Student: A tyrosine sits on a strand, flanked by arginines, in this site on the phosphatidylglycerol/phosphatidylinositol transfer protein of Dermatophagoides farinae. What suits such a surface?

The target is: MTNFGTIYFGLIFATFSALENNNAEQMFEIDIQPCHRLIDTPELVTIDSCKYGQQRCHILEPGNNYTFTIQFQNQIPAIKLFIRLYALINRKRYRLPLFQEKNFCSKMTSIISGEKPKNCPLVAYDIYRFVIPLCVPESAPNFRGQLKLLMVNENKQKLFCTNMPLWIQPPRY

The starting minibinder, 66 residues long, is: NSDEEEQELFAELFREYQRETRKAKTKEDKEKVAEKIRKKLKKNGFDLDAGIVIAVFSLMPPSFFE

The predicted pose of the binder on its target:
């Protein structure tokens, strides 16, 4: 039962939204889904550009560069953090060899403290954010599918996993 | 295991696409690379068209990660 907290959050949210409107840049949410009920999902995935409104922030336009921001709570010990990306097409999974062997420990920012750890391990139960840049060339054709984003540690334990729609489509006028 | 073989083939073709597309200077040359890769995928049983291949294979990181 959260109705009491909902009333107060509504008033606070309105004032924060006014302050954020003075900021020139917006972050747009992507509708993410869990990979498996026993694997954590990121708290939030956002993209830095969305021309189709928030409910369609999965459409990428050819010729544009995008930055995805992933926010997650750290619950599993890790000395190294690796990203695995999969394209889900026609019910088959294809691993994209992007960011292979890149350790993301130094790419994290704590949401709570604002600090950037130089190395793992991350503080337990702290909330971290990192970015994944993606470039869509002008020659990219139409595409409709899903992207699976998985983070693992050095022991291949899964810190989080999410599925999200990914469409590449020329701009509509 | 055929799934592992399919993923290795896909990864090899992905790297080939990235390498050859960087060398290609015109839109027509990039399309020829994509068609070459599509044919290799189809020959090996991937039911993908050229549009899907190009879209999946076109995702590249910005230079600050490299």
């Amino acid at each position: 039962m959260t109705n009491f907290g909902t009333i107060y959050f509504g008033l606070i949210f309105a004032t924060f939204s006014a302050l954020e409107n003075n900021n020139a840049e917006q972050m747009f949410e992507i509708d993410i889904q869990p990979c498996h009920r026993l694997i954590d999902t990121p708290e939030l995935v956002t993209i830095d550009s969305c021309k189709y409104g928030q409910q369609r922030c999965h459409i990428l336009e050819p010729g544009n560069n995008y930055t995805f921001t992933i926010q997650f709570q750290n619950q599993i010990p890790a000395i190294k953090l690796f990203i695995r990306l999969y394209a889900l097409i026609n019910r088959k999974r294809y691993r994209l060899p992007l960011f292979q062997e890149k350790n993301f420990c130094s790419k994290m920012t704590s949401i709570i403290s604002g600090e950037k750890p130089k190395n793992c391990p991350l503080v337990a139960y702290d909330i971290y954010r990192f970015v994944i840049p993606l470039c869509v060339p002008e020659s990219a054709p139409n595409f409709r599918g899903q992207l699976k984003l998985l983070m693992v540690n050095e022991n291949k334990q899964k810190l989080f996993c999410t599925n999200m729609p990914l469409w590449i489509q020329p701009p509509r006028y | 295991n055929s799934d592992e073989e399919e993923q290795e083939l896909f990864a090899e073709l992905f790297r080939e696409y990235q390498r050859e597309t960087r060398k290609a200077k015109t839109k027509e040359d990039k399309e020829k690379v994509a068609e070459k890769i599509r044919k290799k995928l189809k020959k090996n049983g991937f039911d993908l068209d050229a549009g899907i291949v190009i879209a999946v294979f076109s995702l590249m990181p910005p230079s600050f990660f490299e």

Tutor: We have only predictions to go on: every structure and outcome here is computed, and no binder has been made or tested. Each design is built on, and compared with, the best so far, called the parent.

Student: Take tryptophans in place of the binder's Ile52 and Ile54 in helix 3, with leucine for Pro62 and glutamine for Phe65 in its tail.

Tutor: The starting binder has no reliable pose, so these residues have no known partners. Predicted affinity stays about level. The placement remains uncertain, and the parent stays.

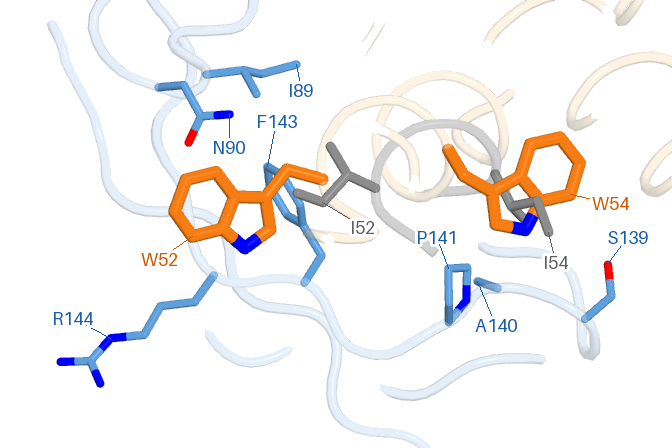
Tryptophans replace Ile52 and Ile54 near target Ile89, Pro141 and Phe143, with old side chains gray, new ones orange and target residues blue. Only one of the repeated predictions is pictured each time, with dashes for its possible hydrogen bonds; the description keeps to bonds found in a majority of the models.

Student: What about methionine in place of Gln7 in helix 1, and phenylalanine for Pro62?

Tutor: Predicted affinity falls. Neither version docks convincingly, so contacts cannot say why.

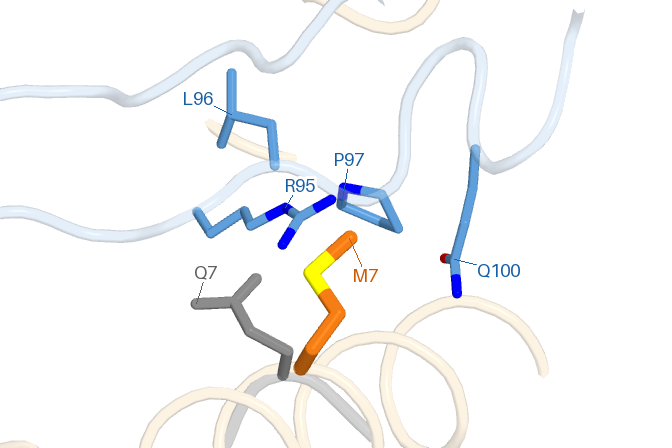
Methionine replaces Gln7 near target Arg95 and Pro97, with the parent overlaid on the new pose.

Student: And histidine for Phe10 and leucine for Phe14 in helix 1, with phenylalanine for Leu48 and arginine for Pro61 in the loops?

Tutor: That gives a predicted loss. Removing the helix's phenylalanines may cost hydrophobic surface, though no dependable pose supports this.

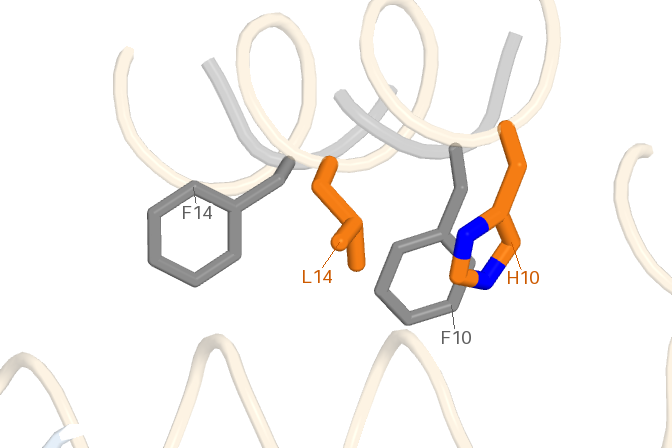
Histidine and leucine replace Phe10 and Phe14, with the parent overlaid on the new pose.

Student: Histidine in place of Phe14, and arginine for Leu59 just past helix 3?

Tutor: Predicted affinity falls here too. Both swaps make greasy positions polar, but their partners are unresolved.

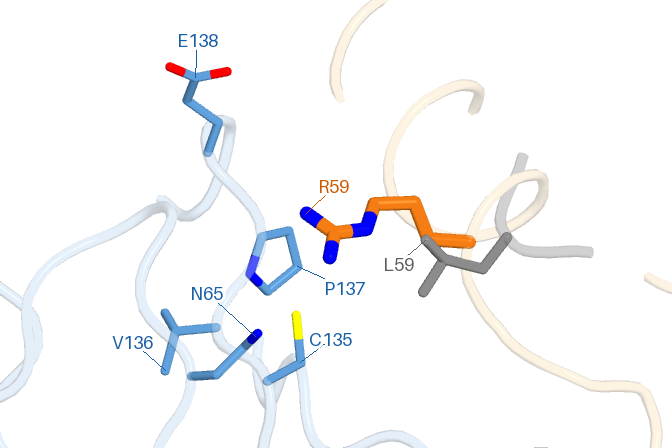
Arginine replaces Leu59 near target Cys135 and Glu138, with the parent overlaid.

Student: Isoleucine in place of Gln7, and leucine for Lys30 in helix 2?

Tutor: The result is a predicted loss, with no trustworthy structure to explain it.

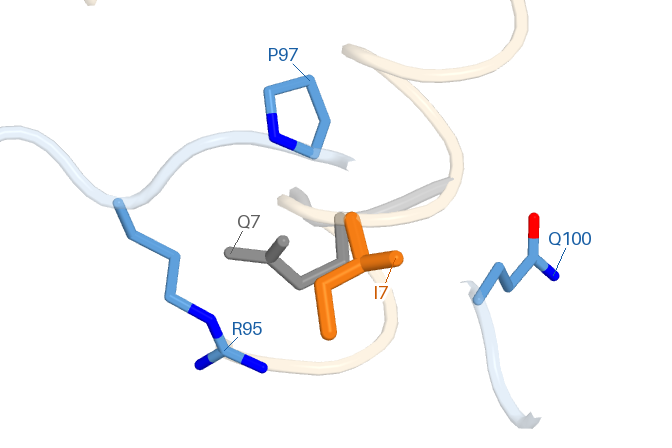
Isoleucine replaces Gln7 near target Arg95 and Gln100, with the parent overlaid.

Student: Isoleucine in place of Leu48, and leucine in place of Ile54?

Tutor: Predicted affinity rises sharply, and this becomes the parent. A definite pose appears, yet Ile48 has no steady partner and Leu54 only grazes target Pro141. Leucine suits helices better than isoleucine and may steady helix 3, but neither swap can be credited alone.

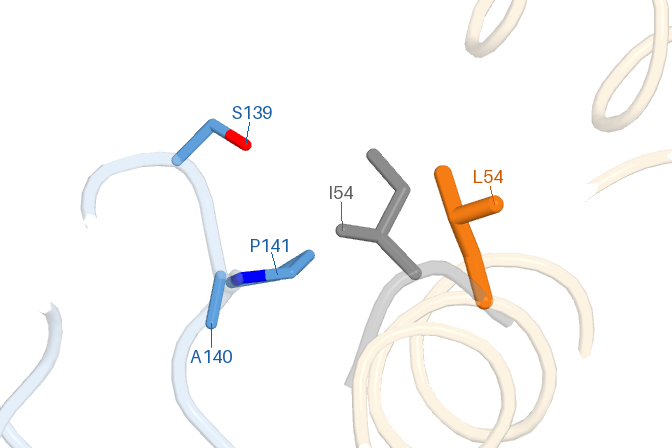
Leucine replaces Ile54 near target Ser139, Ala140 and Pro141.

Student: What about lysine for Glu6, alanine for Phe10, and glutamines for Arg15 and Pro62?

Tutor: In helix 1, Glu6 forms a salt bridge with target Lys92 and a hydrogen bond to Tyr94, the tyrosine you mention. Phe10 lies against target Tyr94 and Leu96, and Arg15 against Pro97, while the tail's Pro62 meets target Pro133 and Cys135. The predicted loss is large, and the pose becomes uncertain. Charge reversal and a missing ring could both loosen helix 1.

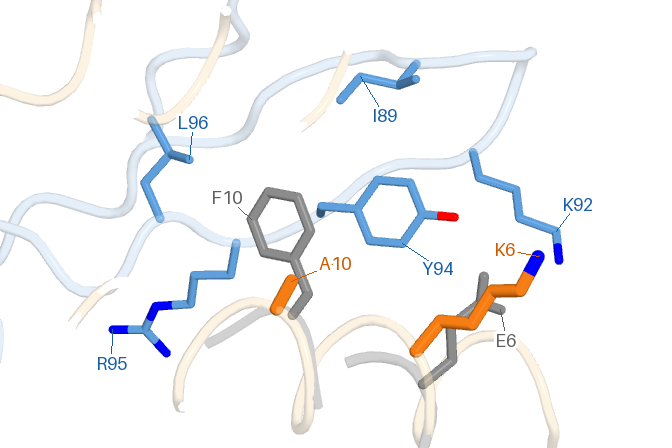
Lysine and alanine replace Glu6 and Phe10 near target Lys92, Tyr94 and Leu96, overlaid on the parent's pose.

Student: Valines in place of Ile52 and Ala55?

Tutor: Both residues touch target Phe143, with Ile52 also reaching Ile89 and Ala55 reaching Pro141. Predicted affinity falls steeply, leaving no clear placement. Valine branches next to the backbone, so at position 55 it might crowd the target or weaken the helix.

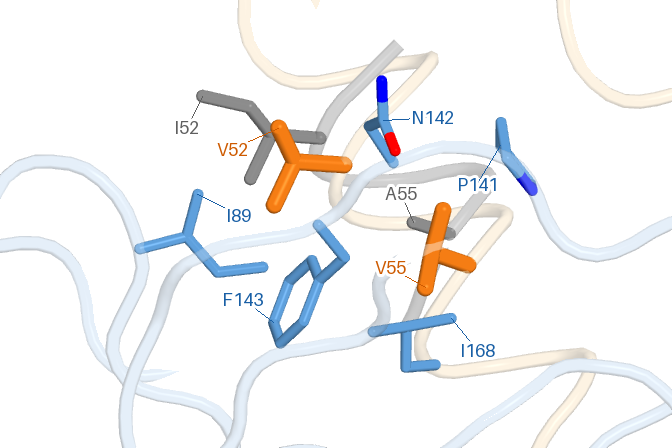
Valines replace Ile52 and Ala55 near target Ile89, Pro141 and Phe143.

Student: In the loops, leucine in place of Phe46 and glutamate for Met60?

Tutor: Phe46 rests on target Tyr94, and Met60 shares a backbone hydrogen bond with target Cys135. There is a predicted loss. Glutamate keeps that bond, while leucine hardly reaches the tyrosine, so thinner packing or the added charge may be responsible.

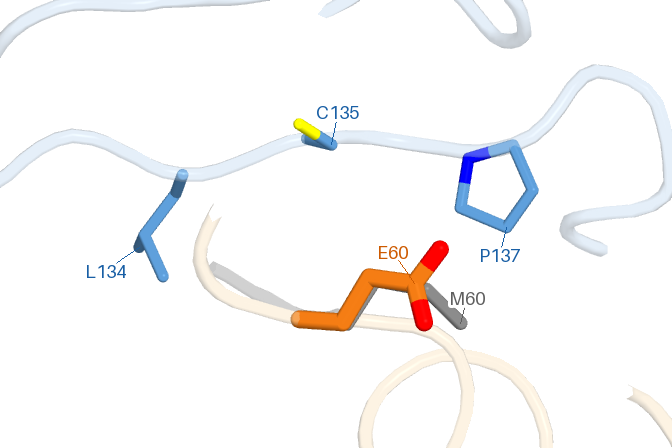
Glutamate replaces Met60 near target Leu134, Cys135 and Pro137.

Student: Leucine in place of Phe14, and tyrosine for the loop residue Asp49?

Tutor: Phe14 covers target Leu96, Pro97 and Leu98. Asp49 touches target Ile89 and hydrogen-bonds to Asn90. Predicted affinity falls a long way, and the binder has no settled position. Leucine may cover less than the flat ring, and tyrosine may not fit aspartate's space.

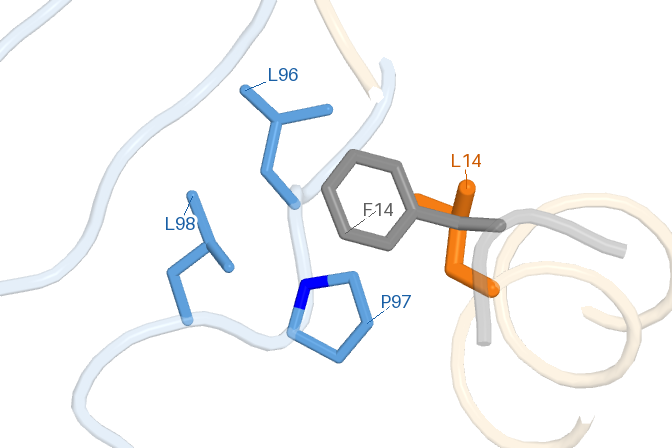
Leucine replaces Phe14 near target Leu96, Pro97 and Leu98.

Student: Threonine in place of Ile52, and serine for Met60?

Tutor: The old residues supply packing against target Ile89 and Phe143 and the backbone bond to Cys135, respectively. This is a predicted gain, and both swaps carry forward. The same contacts persist, so they do not explain the improvement.

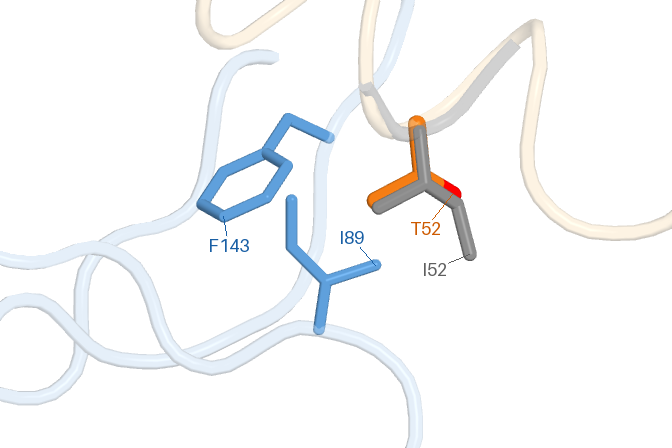
Threonine replaces Ile52 near target Ile89 and Phe143.

Student: Glutamate for Gln7, arginine for Glu12, and, in helix 3, alanine for Gly51 and valine for Ser58?

Tutor: Gln7 lies along target Tyr94 and Arg95, hydrogen-bonding to the latter's backbone, and Glu12 has no steady partner. Gly51 brushes target Pro141, and Ser58 meets target Pro137 and Ala140. A large predicted loss follows. The pose shifts, Glu7 lacks the backbone bond, and Glu6 leaves target Tyr94. Val58 keeps serine's partners, so the disturbance of helix 1 may matter more.

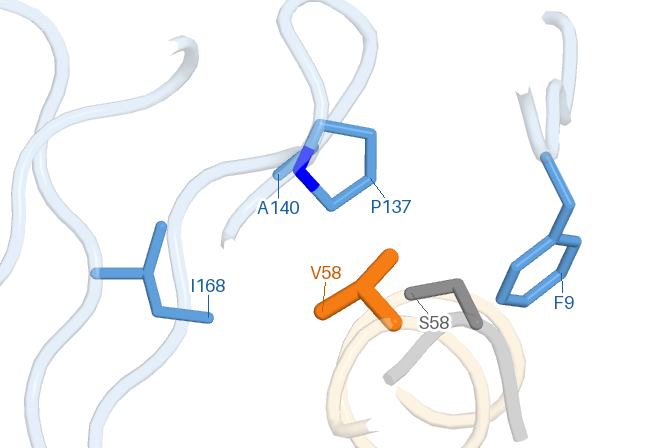
Valine replaces Ser58 near target Pro137 and Ala140, with the parent overlaid.

Student: Methionine for Phe46, tryptophans for Asp49 and Ala55, and isoleucine for Pro62?

Tutor: Their target partners include Tyr94, Asn90, Phe143 and Pro133, in that order. Predicted affinity falls sharply. Met46 leaves the tyrosine, Trp49 lacks the hydrogen bond, and Ile62 keeps only target Cys135. Trp55 touches more of the target, but binder Val56, Ser58 and Leu59 lose contacts, suggesting that its bulk displaces its neighbours.

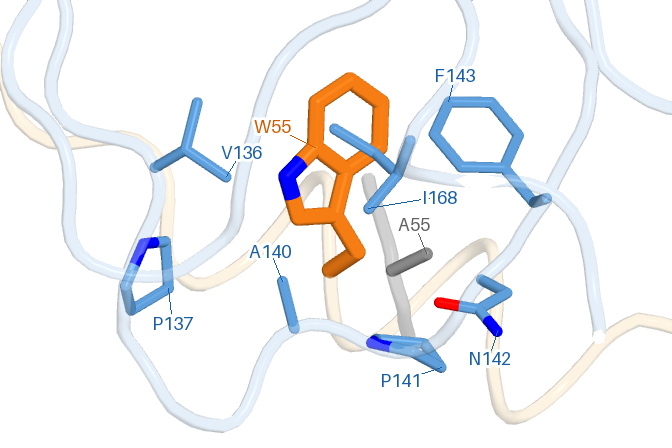
Tryptophan replaces Ala55 near target Ala140, Pro141, Phe143 and Ile168.

Student: Glycine in place of Ala55, and alanine for Leu59?

Tutor: Ala55 sits against target Pro141 and Phe143, and Leu59 against target Leu134 and Ile168. The predicted loss is large. The binder shifts, with Gly55 barely in contact and Ala59 on target Pro137. These smaller residues probably leave the hydrophobic patch underfilled.

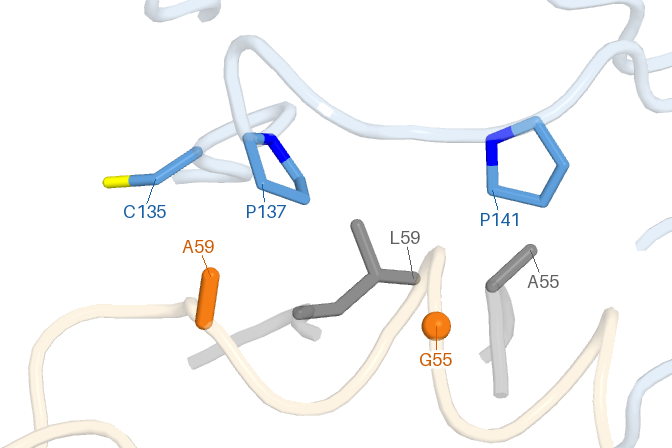
Glycine and alanine replace Ala55 and Leu59 near target Pro137 and Pro141, with the parent overlaid.

Student: Tryptophan in place of Gln7, and methionine for Ser58?

Tutor: Gln7 holds the backbone of target Arg95, and Ser58 adjoins target Pro137 and Ala140. Predicted affinity falls heavily. Met58 adds target Ser139 and Pro141, but Trp7 loses the hydrogen bond, and binder Glu6 and Phe14 lose target Tyr94 and Leu96. The extra contact apparently cannot compensate.

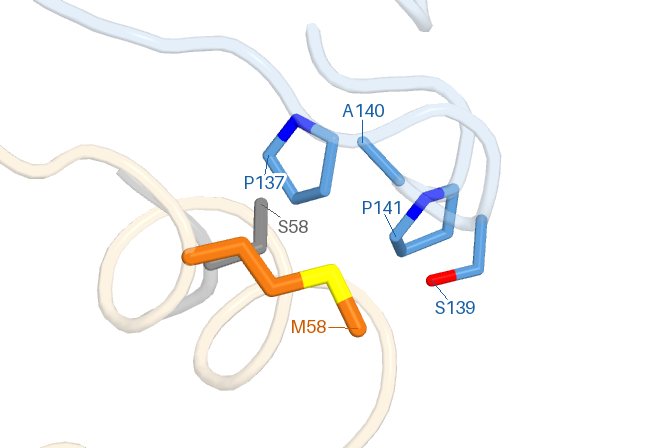
Methionine replaces Ser58 near target Pro137, Ser139, Ala140 and Pro141.

Student: Arginine in place of Glu6, and isoleucine for Phe65?

Tutor: Glu6 pairs with target Lys92 and Tyr94, while Phe65 nestles among target Phe99, Lys102, Phe104 and Pro133. This brings a large predicted loss. Arg6 puts positive charge beside target Lys92, and Ile65 finds no lasting contact, so both ends of the binder probably lose an anchor.

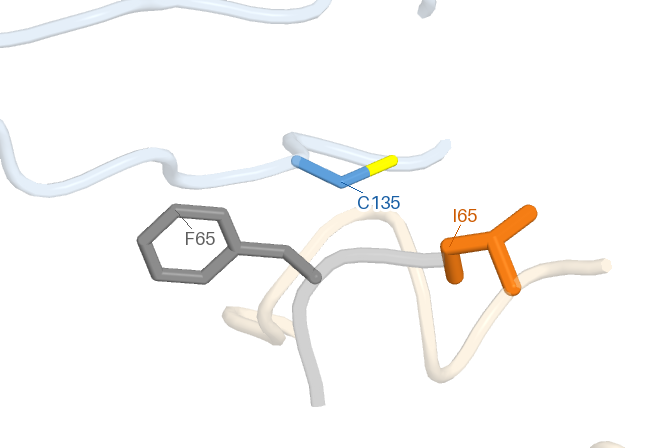
Isoleucine replaces Phe65, with target Cys135 drawn and the parent overlaid.

Student: Valine for Ser2, asparagine for Asp47, lysine for Gly51, and glycine for Ser58?

Tutor: The loop residues Ser2 and Asp47 have no steady partners. Gly51 skims target Pro141, and Ser58 touches target Pro137 and Ala140. Predicted affinity rises greatly, and all four swaps are kept. Val2 lies against target Lys92 and Tyr94, Asn47 makes a backbone hydrogen bond to target Asn90, and Lys51 leans on target Pro141, while Gly58 makes only glancing contact. Binder Lys27 and Lys30 also reach target Ser139, although Asp49 loses its packing. The broader footprint may explain the gain.

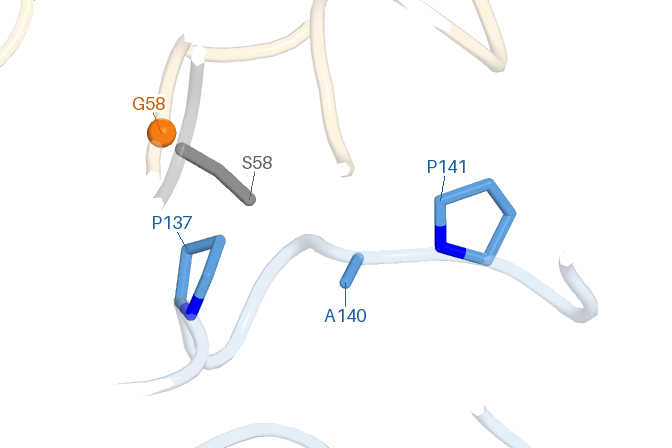
Glycine replaces Ser58 near target Pro137, Ala140 and Pro141.

Student: Which design is best overall?

Tutor: That one, carrying Val2, Asn47, Ile48, Lys51, Thr52, Leu54, Gly58 and Ser60. It has a confidently modelled interface and a large predicted gain over the start.

Its sequence is: NVDEEEQELFAELFREYQRETRKAKTKEDKEKVAEKIRKKLKKNGFNIDAKTVLAVFGLSPPSFFE

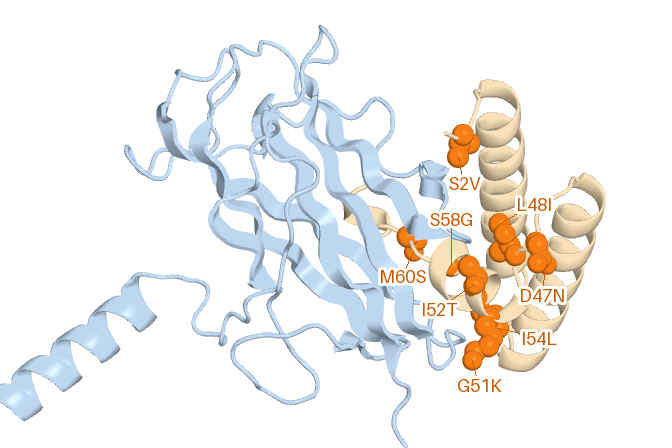
The final complex has the target pale blue, the binder pale orange, and side chains that differ from the start as orange spheres.

Student: So what does this target want from a binder?

Tutor: The swaps come in groups, so preferences at single positions are inferences. Along target Lys92 to Leu98, the predictions favor an acid at binder position 6, a hydrogen-bonding glutamine at 7, aromatic rings at 10, 14 and 46, and perhaps a small hydrophobic residue at 2. Against target Ile89, Phe143 and Leu134, they favor threonine at 52, alanine at 55 and leucine at 59. In the tail, serine at 60 bonds to target Cys135 through its backbone, proline at 62 packs alongside, and phenylalanine at 65 meets target Phe99 and Phe104.

The predictions disfavor positive charge facing target Lys92, removal of those aromatic rings, and larger side chains at binder positions 55 and 58, even when they touch more of the target.